# A nanobody on the helical face of a thiamine-binding domain protein

The surface this nanobody covers is mostly helix. The target, a bacterial thiamine-binding protein domain-containing protein, presents the end of one helix with its following loop, the side of a neighbouring helix, and a charged stretch near its C terminus. The structures and effects described here are all computational: a prediction, not an assay, decides each outcome.

Target sequence: MSVIAELSIFPMDKGVSMSPYVARVVTVIKQSGLAYDFGPMGTTVEGDWDEVMQTVSACYKELEKDCDRIYLTLKVDSRKGRTNGLKGKTDSVAAKLEK

Starting nanobody: QVQLVESGGGVVQTGDSLMLSCTVSGHDVKIYTVGWFRQTPRKQREFVAAIKLLVDRTIYGNSVKGRFTVSRDNAKNMVYLRMNSLKPEDTAVYFCAVAVDVDADAYDPNDYDYWGQGTQVTVSS

Folding the sequences together gives this model.
């Protein structure tokens, strides 16, 4: 099953100094190797369920290191047979071509 | 300066297990990906396995999937490659490498910025 998740996560204890925390979350999402799209109203990530949820968990844990209160919302669309719903940098197709 | 030292190589029998270690030291930059590659004299470097450190995602080459496992110990700045069910075809020099670019392609050796000197693994028939 392909999953597209819309994620919004930020600290509630930092007031106007939120930008460094958002940047750390963006870095985690980029590192995941999953397709993603940073939009003005949130971030979407695509993969299988376990890959997407592993990435969401890593985003939370990144902020948990030094944030006392975290707000996270997640909306998920799961569909059989969908592929390449998002554009974004992914790990190389070269591993798929190794035979 | 980032420095990588592999250890744990040696000569083993077909079917044996072996654990390689990669010690990562001396870094002023954030490390995002640690990869394992192997090389024989007749072939280009082959991707073996990698770990993406921010997400703890492990990735394996097709020839080693199910037999090899990557893990890490952050307290010791070490990454491990546990190799089970070794075959003569696994005989190679094994290199660890690190990428400092968050967007590095785990499979592409050209995306890795620092390389260890390699450790020999020889699997006897």
């Amino acid at each position: 099953m392909s999953v597209i998740a819309e994620l919004s996560i930020f600290p509630m204890d930092k007031g106007v100094s939120m930008s460094p925390y958002v940047a750390r979350v963006v870095t985690v999402i980029k590192q995941s190797g999953l397709a993603y799209d940073f939009g003005p109203m949130g971030t979407t990530v695509e993969g299988d369920w376990d890959e997407v949820m592993q990435t969401v968990s890593a985003c939370y844990k990144e902020l948990e290191k030094d944030c006392d209160r975290i707000y996270l919302t997640l909306k998920v669309d799961s569909r059989k047979g969908r592929t390449n719903g998002l554009k974004g940098k992914t790990d190389s197709v070269a591993a798929k071509l190794e035979k | 300066q980032v420095q990588l030292v592999e250890s744990g190589g040696g000569v083993v029998q077909t079917g044996d297990s072996l654990m390689l270690s990669c010690t990562v030291s001396g870094h002023d930059v954030k490390i995002y990906t640690v990869g394992w590659f192997r090389q024989t004299p007749r072939k280009q470097r082959e991707f073996v396995a990698a770990i993406k450190l921010l997400v703890d995602r492990t990735i394996y080459g097709n020839s080693v999937k199910g037999r090899f496992t990557v893990s890490r110990d952050n307290a010791k700045n070490m990454v491990y490659l546990r190799m089970n069910s070794l075959k003569p075809e696994d005989t190679a020099v094994y290199f660890c490498a690190v990428a400092v670019d968050v967007d590095a392609d785990a499979y592409d050796p050209n995306d890795y910025d620092y390389w260890g000197q390699g450790t020999q693994v020889t699997v006897s028939s």

Numbering runs sequentially along each chain rather than following an antibody scheme. At the start, the binder's CDR1 and CDR2 gather around the target's Q31, with CDR2 continuing across to E51, Q54 and A58. CDR3 reaches from the target's T27 and K30 to K89 and D91. Each variant is built on the best design so far, the incumbent, and compared with it. Changes are always in the binder.

## The target's acidic side chains

We begin with K to T at position 52, in CDR2. The lysine lies against the target's Q31 and forms a salt bridge with its D91. The takeaway is that predicted binding holds steady, so the incumbent stays. Threonine gives up the salt bridge but still touches Q31 and hydrogen bonds to its backbone. The pose shifts, bringing binder V55 and R57 into further contact with the target while binder Y107 leaves D91. These gains and losses may roughly cancel.

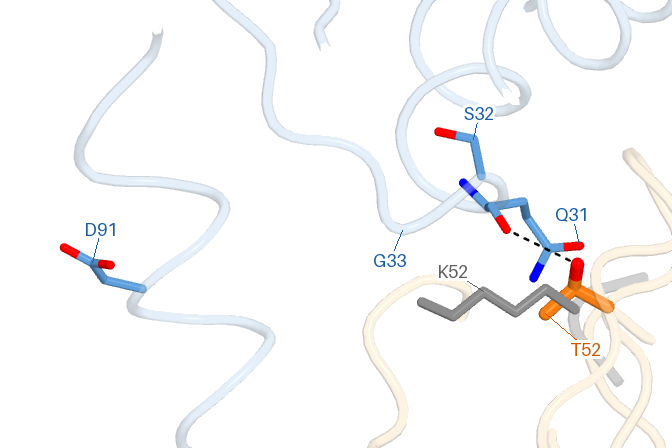
K to T at position 52, with the old side chain in gray, the new one in orange, and target Q31, S32, G33 and D91 in blue. Each close-up shows one of several predicted models, with close polar atoms joined by dashes; the text goes by what most predictions agree on, which may be fewer bonds.

Next is R to D at position 57, where the arginine pairs with the target's E51 and hydrogen bonds to the backbone of its S32. When you put aspartate here, predicted affinity falls, and the model no longer places the binder with confidence. The likely trouble is a negative charge facing a glutamate, on a side chain too short to reach the backbone partner.

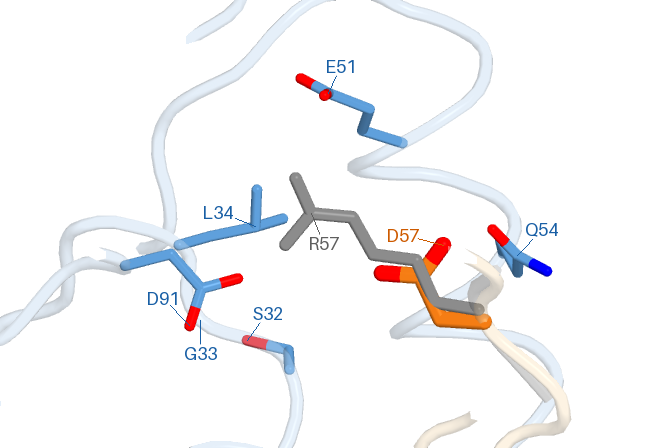
R to D at position 57, laid onto the earlier design's pose, near target S32, E51 and Q54.

In CDR3, Y to W at position 107 replaces a ring that rests on the target's D91. With this change, the complex is predicted to form about as readily, and tyrosine stays. The tryptophan finds no consistent partner on the target, which suggests that the original contact contributes little.

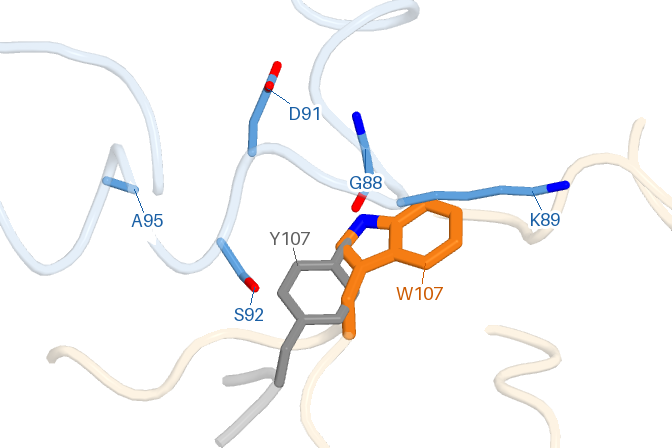
Y to W at position 107, near target K89, D91, S92 and A95.

## The two neighbouring helices

Y to Q at position 32 alters CDR1, where the tyrosine lies across the target's T27 and Q31 and makes a backbone hydrogen bond to Q31. Here binding is predicted to deteriorate. No reliable docking emerges, so the explanation is tentative: a flexible amide probably cannot supply the broad, flat surface that the ring lays on the helix.

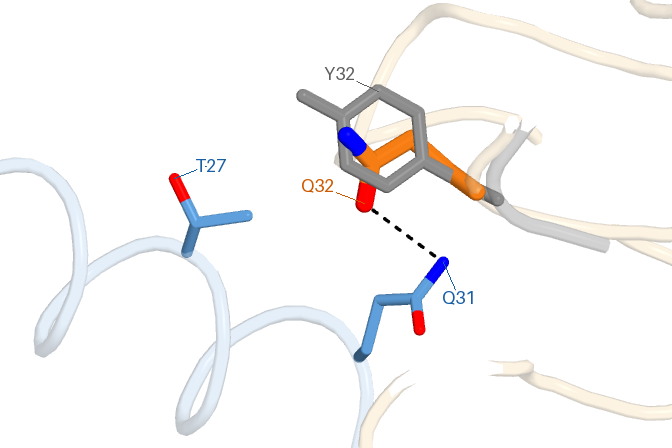
Y to Q at position 32, beside target T27 and Q31.

Now take V to F at position 55. This CDR2 valine sits between the target's S32 and A58, one on each helix, with its backbone hydrogen bonded to the target's Q54. With phenylalanine in the binder, computed affinity drops and the placement becomes uncertain. A space that suits valine may simply be too shallow for a ring.

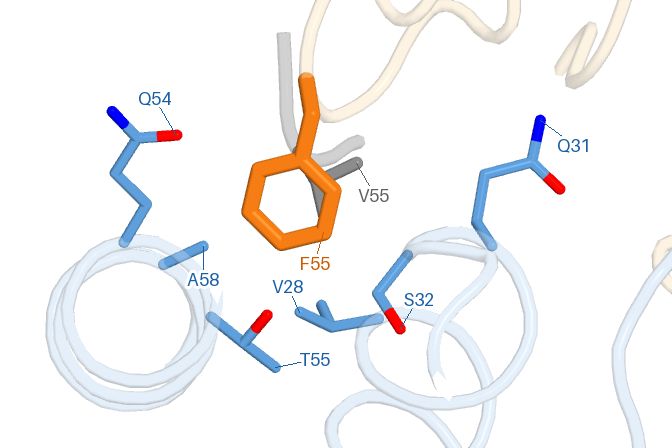
V to F at position 55, among target V28, S32, Q54 and A58.

Next door, D to N at position 56 changes a residue that holds the target's Q54 through a backbone hydrogen bond. The modelled complex forms as readily as before, and the incumbent is retained. Asparagine keeps that bond, though binder Y107 loses touch with the target's D91. Since the main chain makes the contact at 56, the side chain's charge seems to matter little.

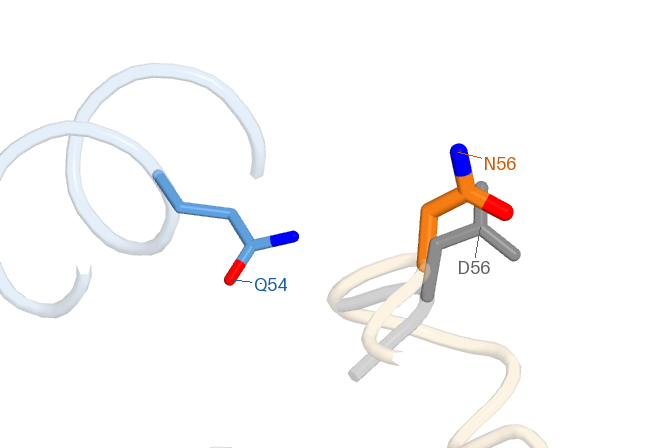
D to N at position 56, beside target Q54.

With V to P at position 55, we return to the valine lodged against the target's S32 and A58 and bonded to its Q54. The prediction is weaker binding, without a trustworthy pose. Proline is small, so bulk is an unlikely cause. It lacks an amide hydrogen and restricts the backbone, and either could disturb the way this turn meets Q54.

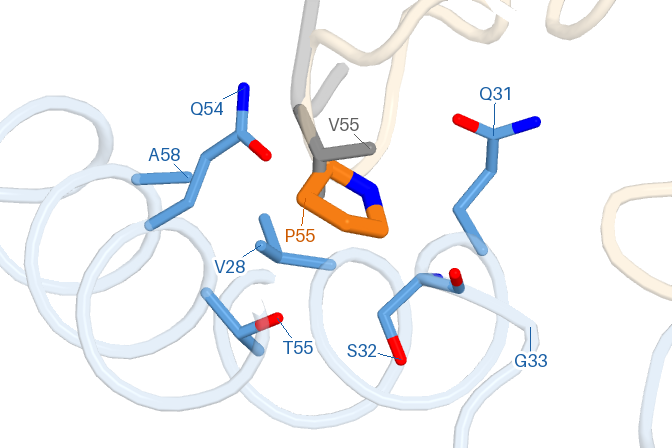
V to P at position 55, laid onto the earlier design's pose, among target S32, Q54 and A58.

## Around the target's Q31

K to R at position 52 revisits the lysine that touches the target's Q31 and pairs with its D91. Put arginine there and predicted affinity rises, making this variant the incumbent. Arginine keeps the salt bridge, hydrogen bonds to the backbone of Q31, and spreads over the target's Q31, S32 and G33. Binder A106 also gains a backbone hydrogen bond to D91. Threonine reached the Q31 backbone and lysine reached D91, so arginine's advantage is plausibly that it does both.

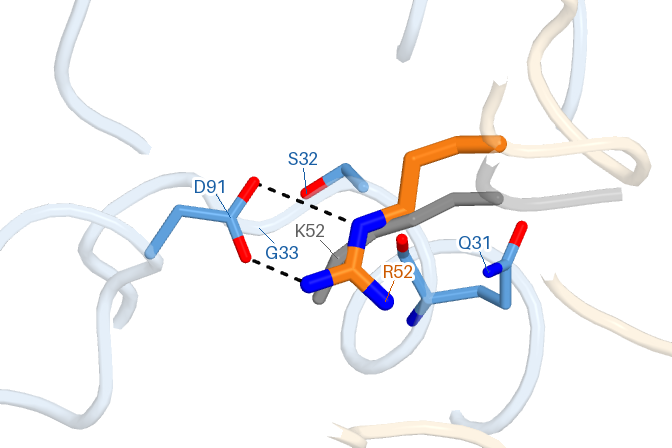
K to R at position 52, with target Q31, S32, G33 and D91.

The next variant carries Y to R at position 32. In the new incumbent, this tyrosine leans on the target's Q31 and bonds to it through the backbone. After the change, the complex is expected to form less readily, so tyrosine stays. Arginine preserves both interactions, but binder L54 loses the target's V28. Taken with the glutamine result, this suggests that the ring helps seat the surrounding loops in a way flexible polar side chains do not.

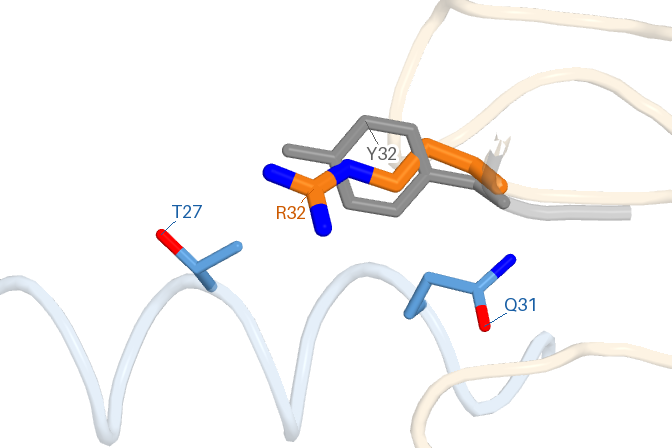
Y to R at position 32, beside target T27 and Q31.

Two changes then come together: L to F at position 53 and V to D at position 102. The leucine makes a backbone hydrogen bond to the target's Q31, while the valine covers its T27 and Q31. For this pair, predicted binding deteriorates sharply, and the model cannot settle on a docking. Pressing a carboxylate into a nonpolar contact could be costly, and the larger ring could distort CDR2, but the variant does not separate the two.

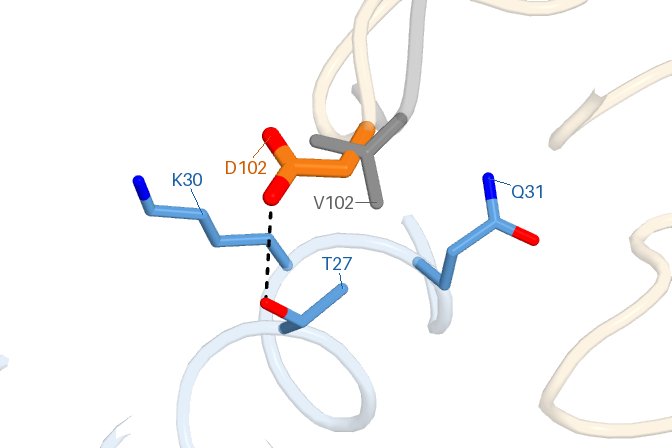
V to D at position 102, near target T27, K30 and Q31.

## The flanks of the site and the helix between them

D to E at position 103 lengthens a CDR3 residue that currently touches the target's K30 and forms a salt bridge with its K89. With glutamate in place, computed affinity goes up, and this becomes the incumbent. The side chain stays against K30 but trades the salt bridge for a hydrogen bond to the target's Y36, on a strand. Across the interface, binder R57 exchanges its salt bridge with the target's E51 for packing and a backbone hydrogen bond there, and adds a hydrogen bond to Q54. The extra methylene probably brings Y36 within reach, though the rearrangement at R57 may contribute too.

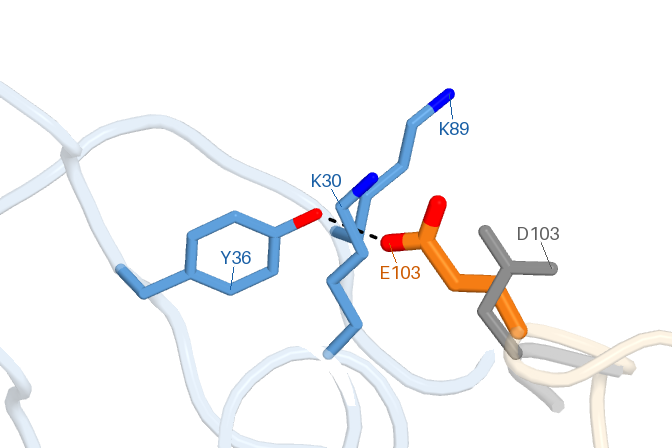
D to E at position 103, with target K30, Y36 and K89.

V to Y at position 55 again replaces the valine that contacts the target's S32, A58 and Q54. The complex is predicted to form far less readily, and its geometry is unresolved. As with phenylalanine, the likely problem is an aromatic ring with too little room between the helices.

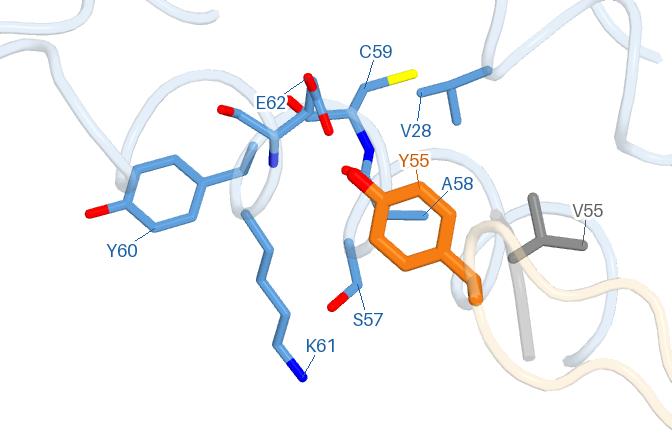
V to Y at position 55, laid onto the earlier design's pose, near target V28, A58 and E62.

Back in CDR1 comes T to K at position 33, where the threonine hydrogen bonds to the target's Q31. The upshot is a large loss of predicted binding, with no dependable pose. Lysine probably cannot reproduce a short hydroxyl's hydrogen bond in such close quarters, and it brings another positive charge into the vicinity of binder R52.

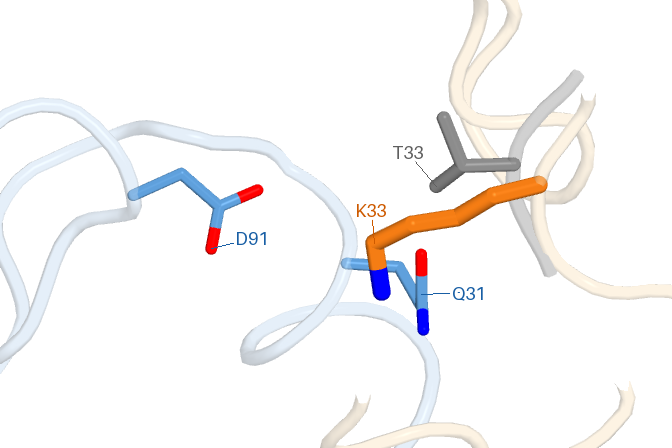
T to K at position 33, with target Q31 and D91.

## CDR2 and CDR3 across the footprint

The next variant combines D to S at position 56 with D to N at position 105. The first aspartate has the backbone bond to the target's Q54, and the second sits close to the like charge of its D91. When both go into the binder, predicted affinity rises, and both are carried forward. Serine keeps the Q54 bond, while asparagine only grazes D91. Relief of repulsion at 105 is an attractive explanation, especially as neutralizing 56 made little difference earlier. Neither of these changes is tested alone, however, so the credit belongs to the pair.

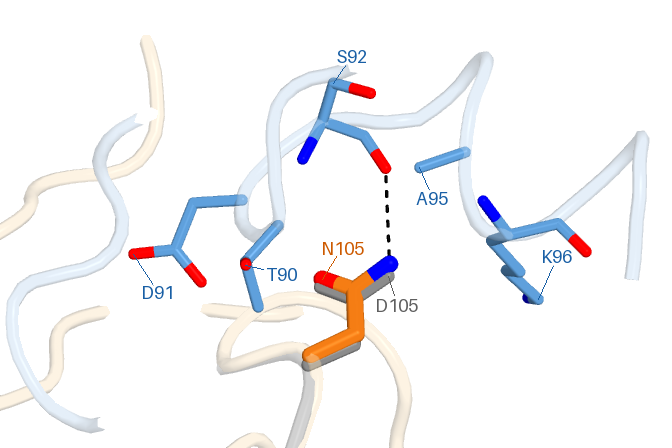
D to N at position 105, near target D91, S92 and A95.

Another pair follows, E to G at position 103 and N to H at position 105. The glutamate lies against the target's K30 and Y36 and hydrogen bonds to the latter, whereas the asparagine just brushes D91. With these changes, the modelled complex forms much less readily and has no well-defined arrangement. Glycine removes the side chain that reaches Y36 and may loosen CDR3, but histidine could also fit poorly, so the cause remains open.

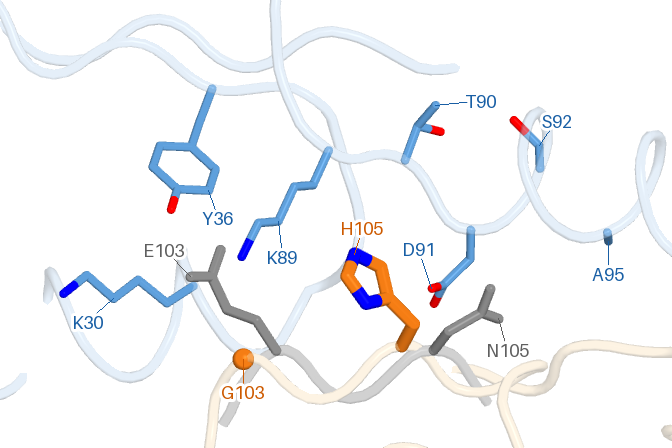
E to G at position 103 and N to H at position 105, with target K30, Y36, K89 and D91.

In CDR2, R to Y at position 52 arrives with L to S at position 54. The arginine links the target's Q31 and G33 to its D91. The leucine covers the target's T27, V28 and Q31, with a backbone bond to Q31. Here predicted binding deteriorates severely, and the docking is again unreliable. Tyrosine cannot form the salt bridge and serine offers little nonpolar surface. Either or both could be responsible, although the earlier threonine variant managed without that bridge.

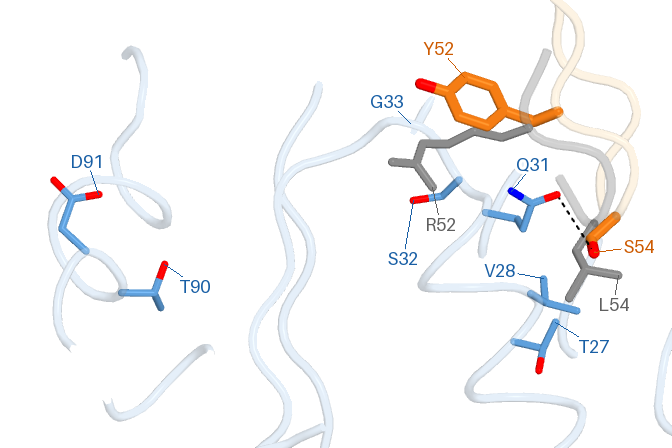
R to Y at position 52 and L to S at position 54, with target T27, V28, Q31 and D91.

## The C-terminal stretch and the central helix

Y to A at position 107 removes the ring lying against the target's D91. With alanine there, expected affinity holds, and the incumbent keeps its tyrosine. The methyl group makes only a glancing contact with the target's V93. Since both a larger and a much smaller side chain are tolerated, this position appears peripheral.

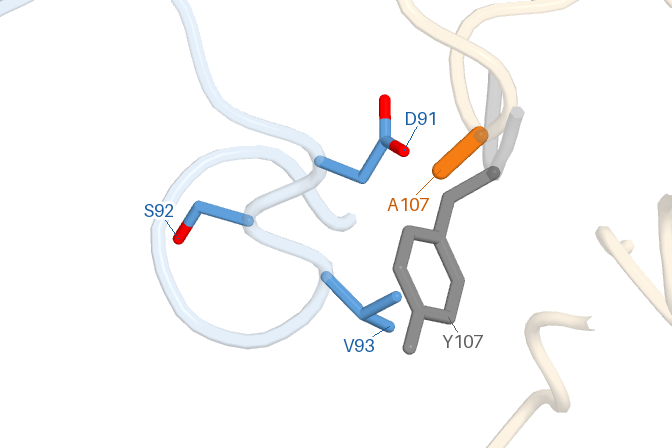
Y to A at position 107, near target D91, S92 and V93.

Beside it, A to P at position 106 changes a residue that now scarcely meets the target's D91. The complex is predicted to form more readily, and the proline variant becomes the incumbent. Its own contact with D91 is just as faint, while binder R52 regains contact with the target's S32. The local contacts do not explain the gain, though proline may stiffen CDR3 in a useful shape.

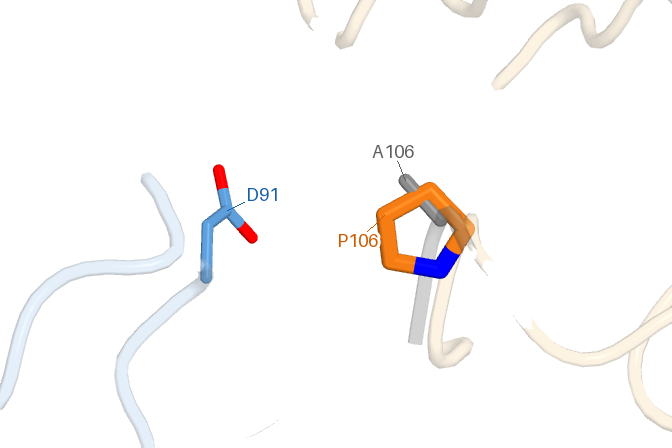
A to P at position 106, beside target D91.

L to I at position 54 moves a branch point in the side chain that covers the target's T27, V28 and Q31. The takeaway is that predicted binding weakens, so leucine stays. Isoleucine retains V28, Q31 and the backbone bond to Q31, but misses T27. Binder V102 also loses T27, and binder R52 loses the target's S32. Branching nearer the backbone seems to fit this helix less well, even with size and hydrophobicity unchanged.

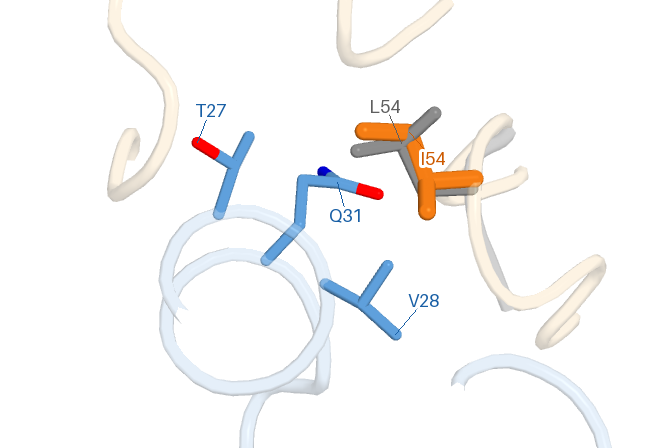
L to I at position 54, with target T27, V28 and Q31.

## What this surface asks of a binder

The best design overall carries K to R at position 52, D to S at 56, D to E at 103, D to N at 105 and A to P at 106. It is predicted to bind far better than the starting nanobody, and its interface is modelled with confidence.

Final nanobody: QVQLVESGGGVVQTGDSLMLSCTVSGHDVKIYTVGWFRQTPRKQREFVAAIRLLVSRTIYGNSVKGRFTVSRDNAKNMVYLRMNSLKPEDTAVYFCAVAVDVEANPYDPNDYDYWGQGTQVTVSS

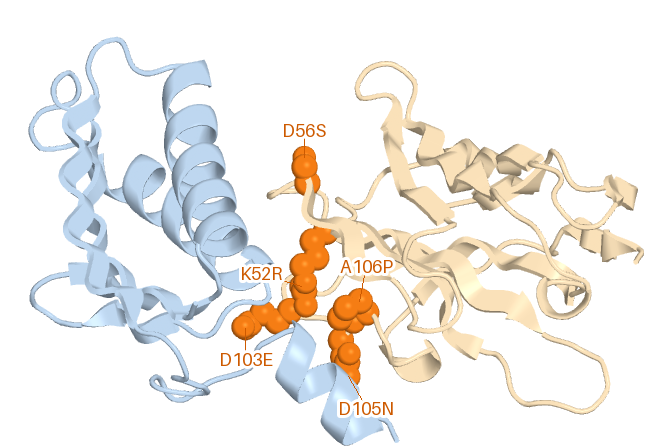
The whole final complex, with the target in pale blue, the binder in pale orange, and the side chains that differ from the start as orange spheres.

The predictions favor a binder organized around the target's Q31, which hydrogen bonds with binder Y32, T33, R52, L53 and L54. They favor an aromatic ring at 32, a small hydroxyl-bearing residue at 33, and leucine's particular shape at 54 over the target's T27 and V28. Arginine does best among the residues tried at 52, joining the helix end to the target's D91. Binder L53 and V102 are sensible to keep, although they are only tested together.

On the neighbouring helix, the predictions favor compact valine at 55 and arginine at 57, facing the target's E51, Q54 and T55. Position 56 works through its backbone and accepts small polar residues. In CDR3, they favor glutamate at 103 to reach the target's Y36, proline at 106, and a neutral asparagine at 105, the last supported only alongside serine at 56. Position 107 is permissive, even though its tyrosine ends up against the target's A94, A95 and E98.

The changes to avoid, by these predictions, are aromatic rings or proline at 55, an acid at 57, lysine at 33, flexible polar replacements at 32, and even the modest switch to isoleucine at 54.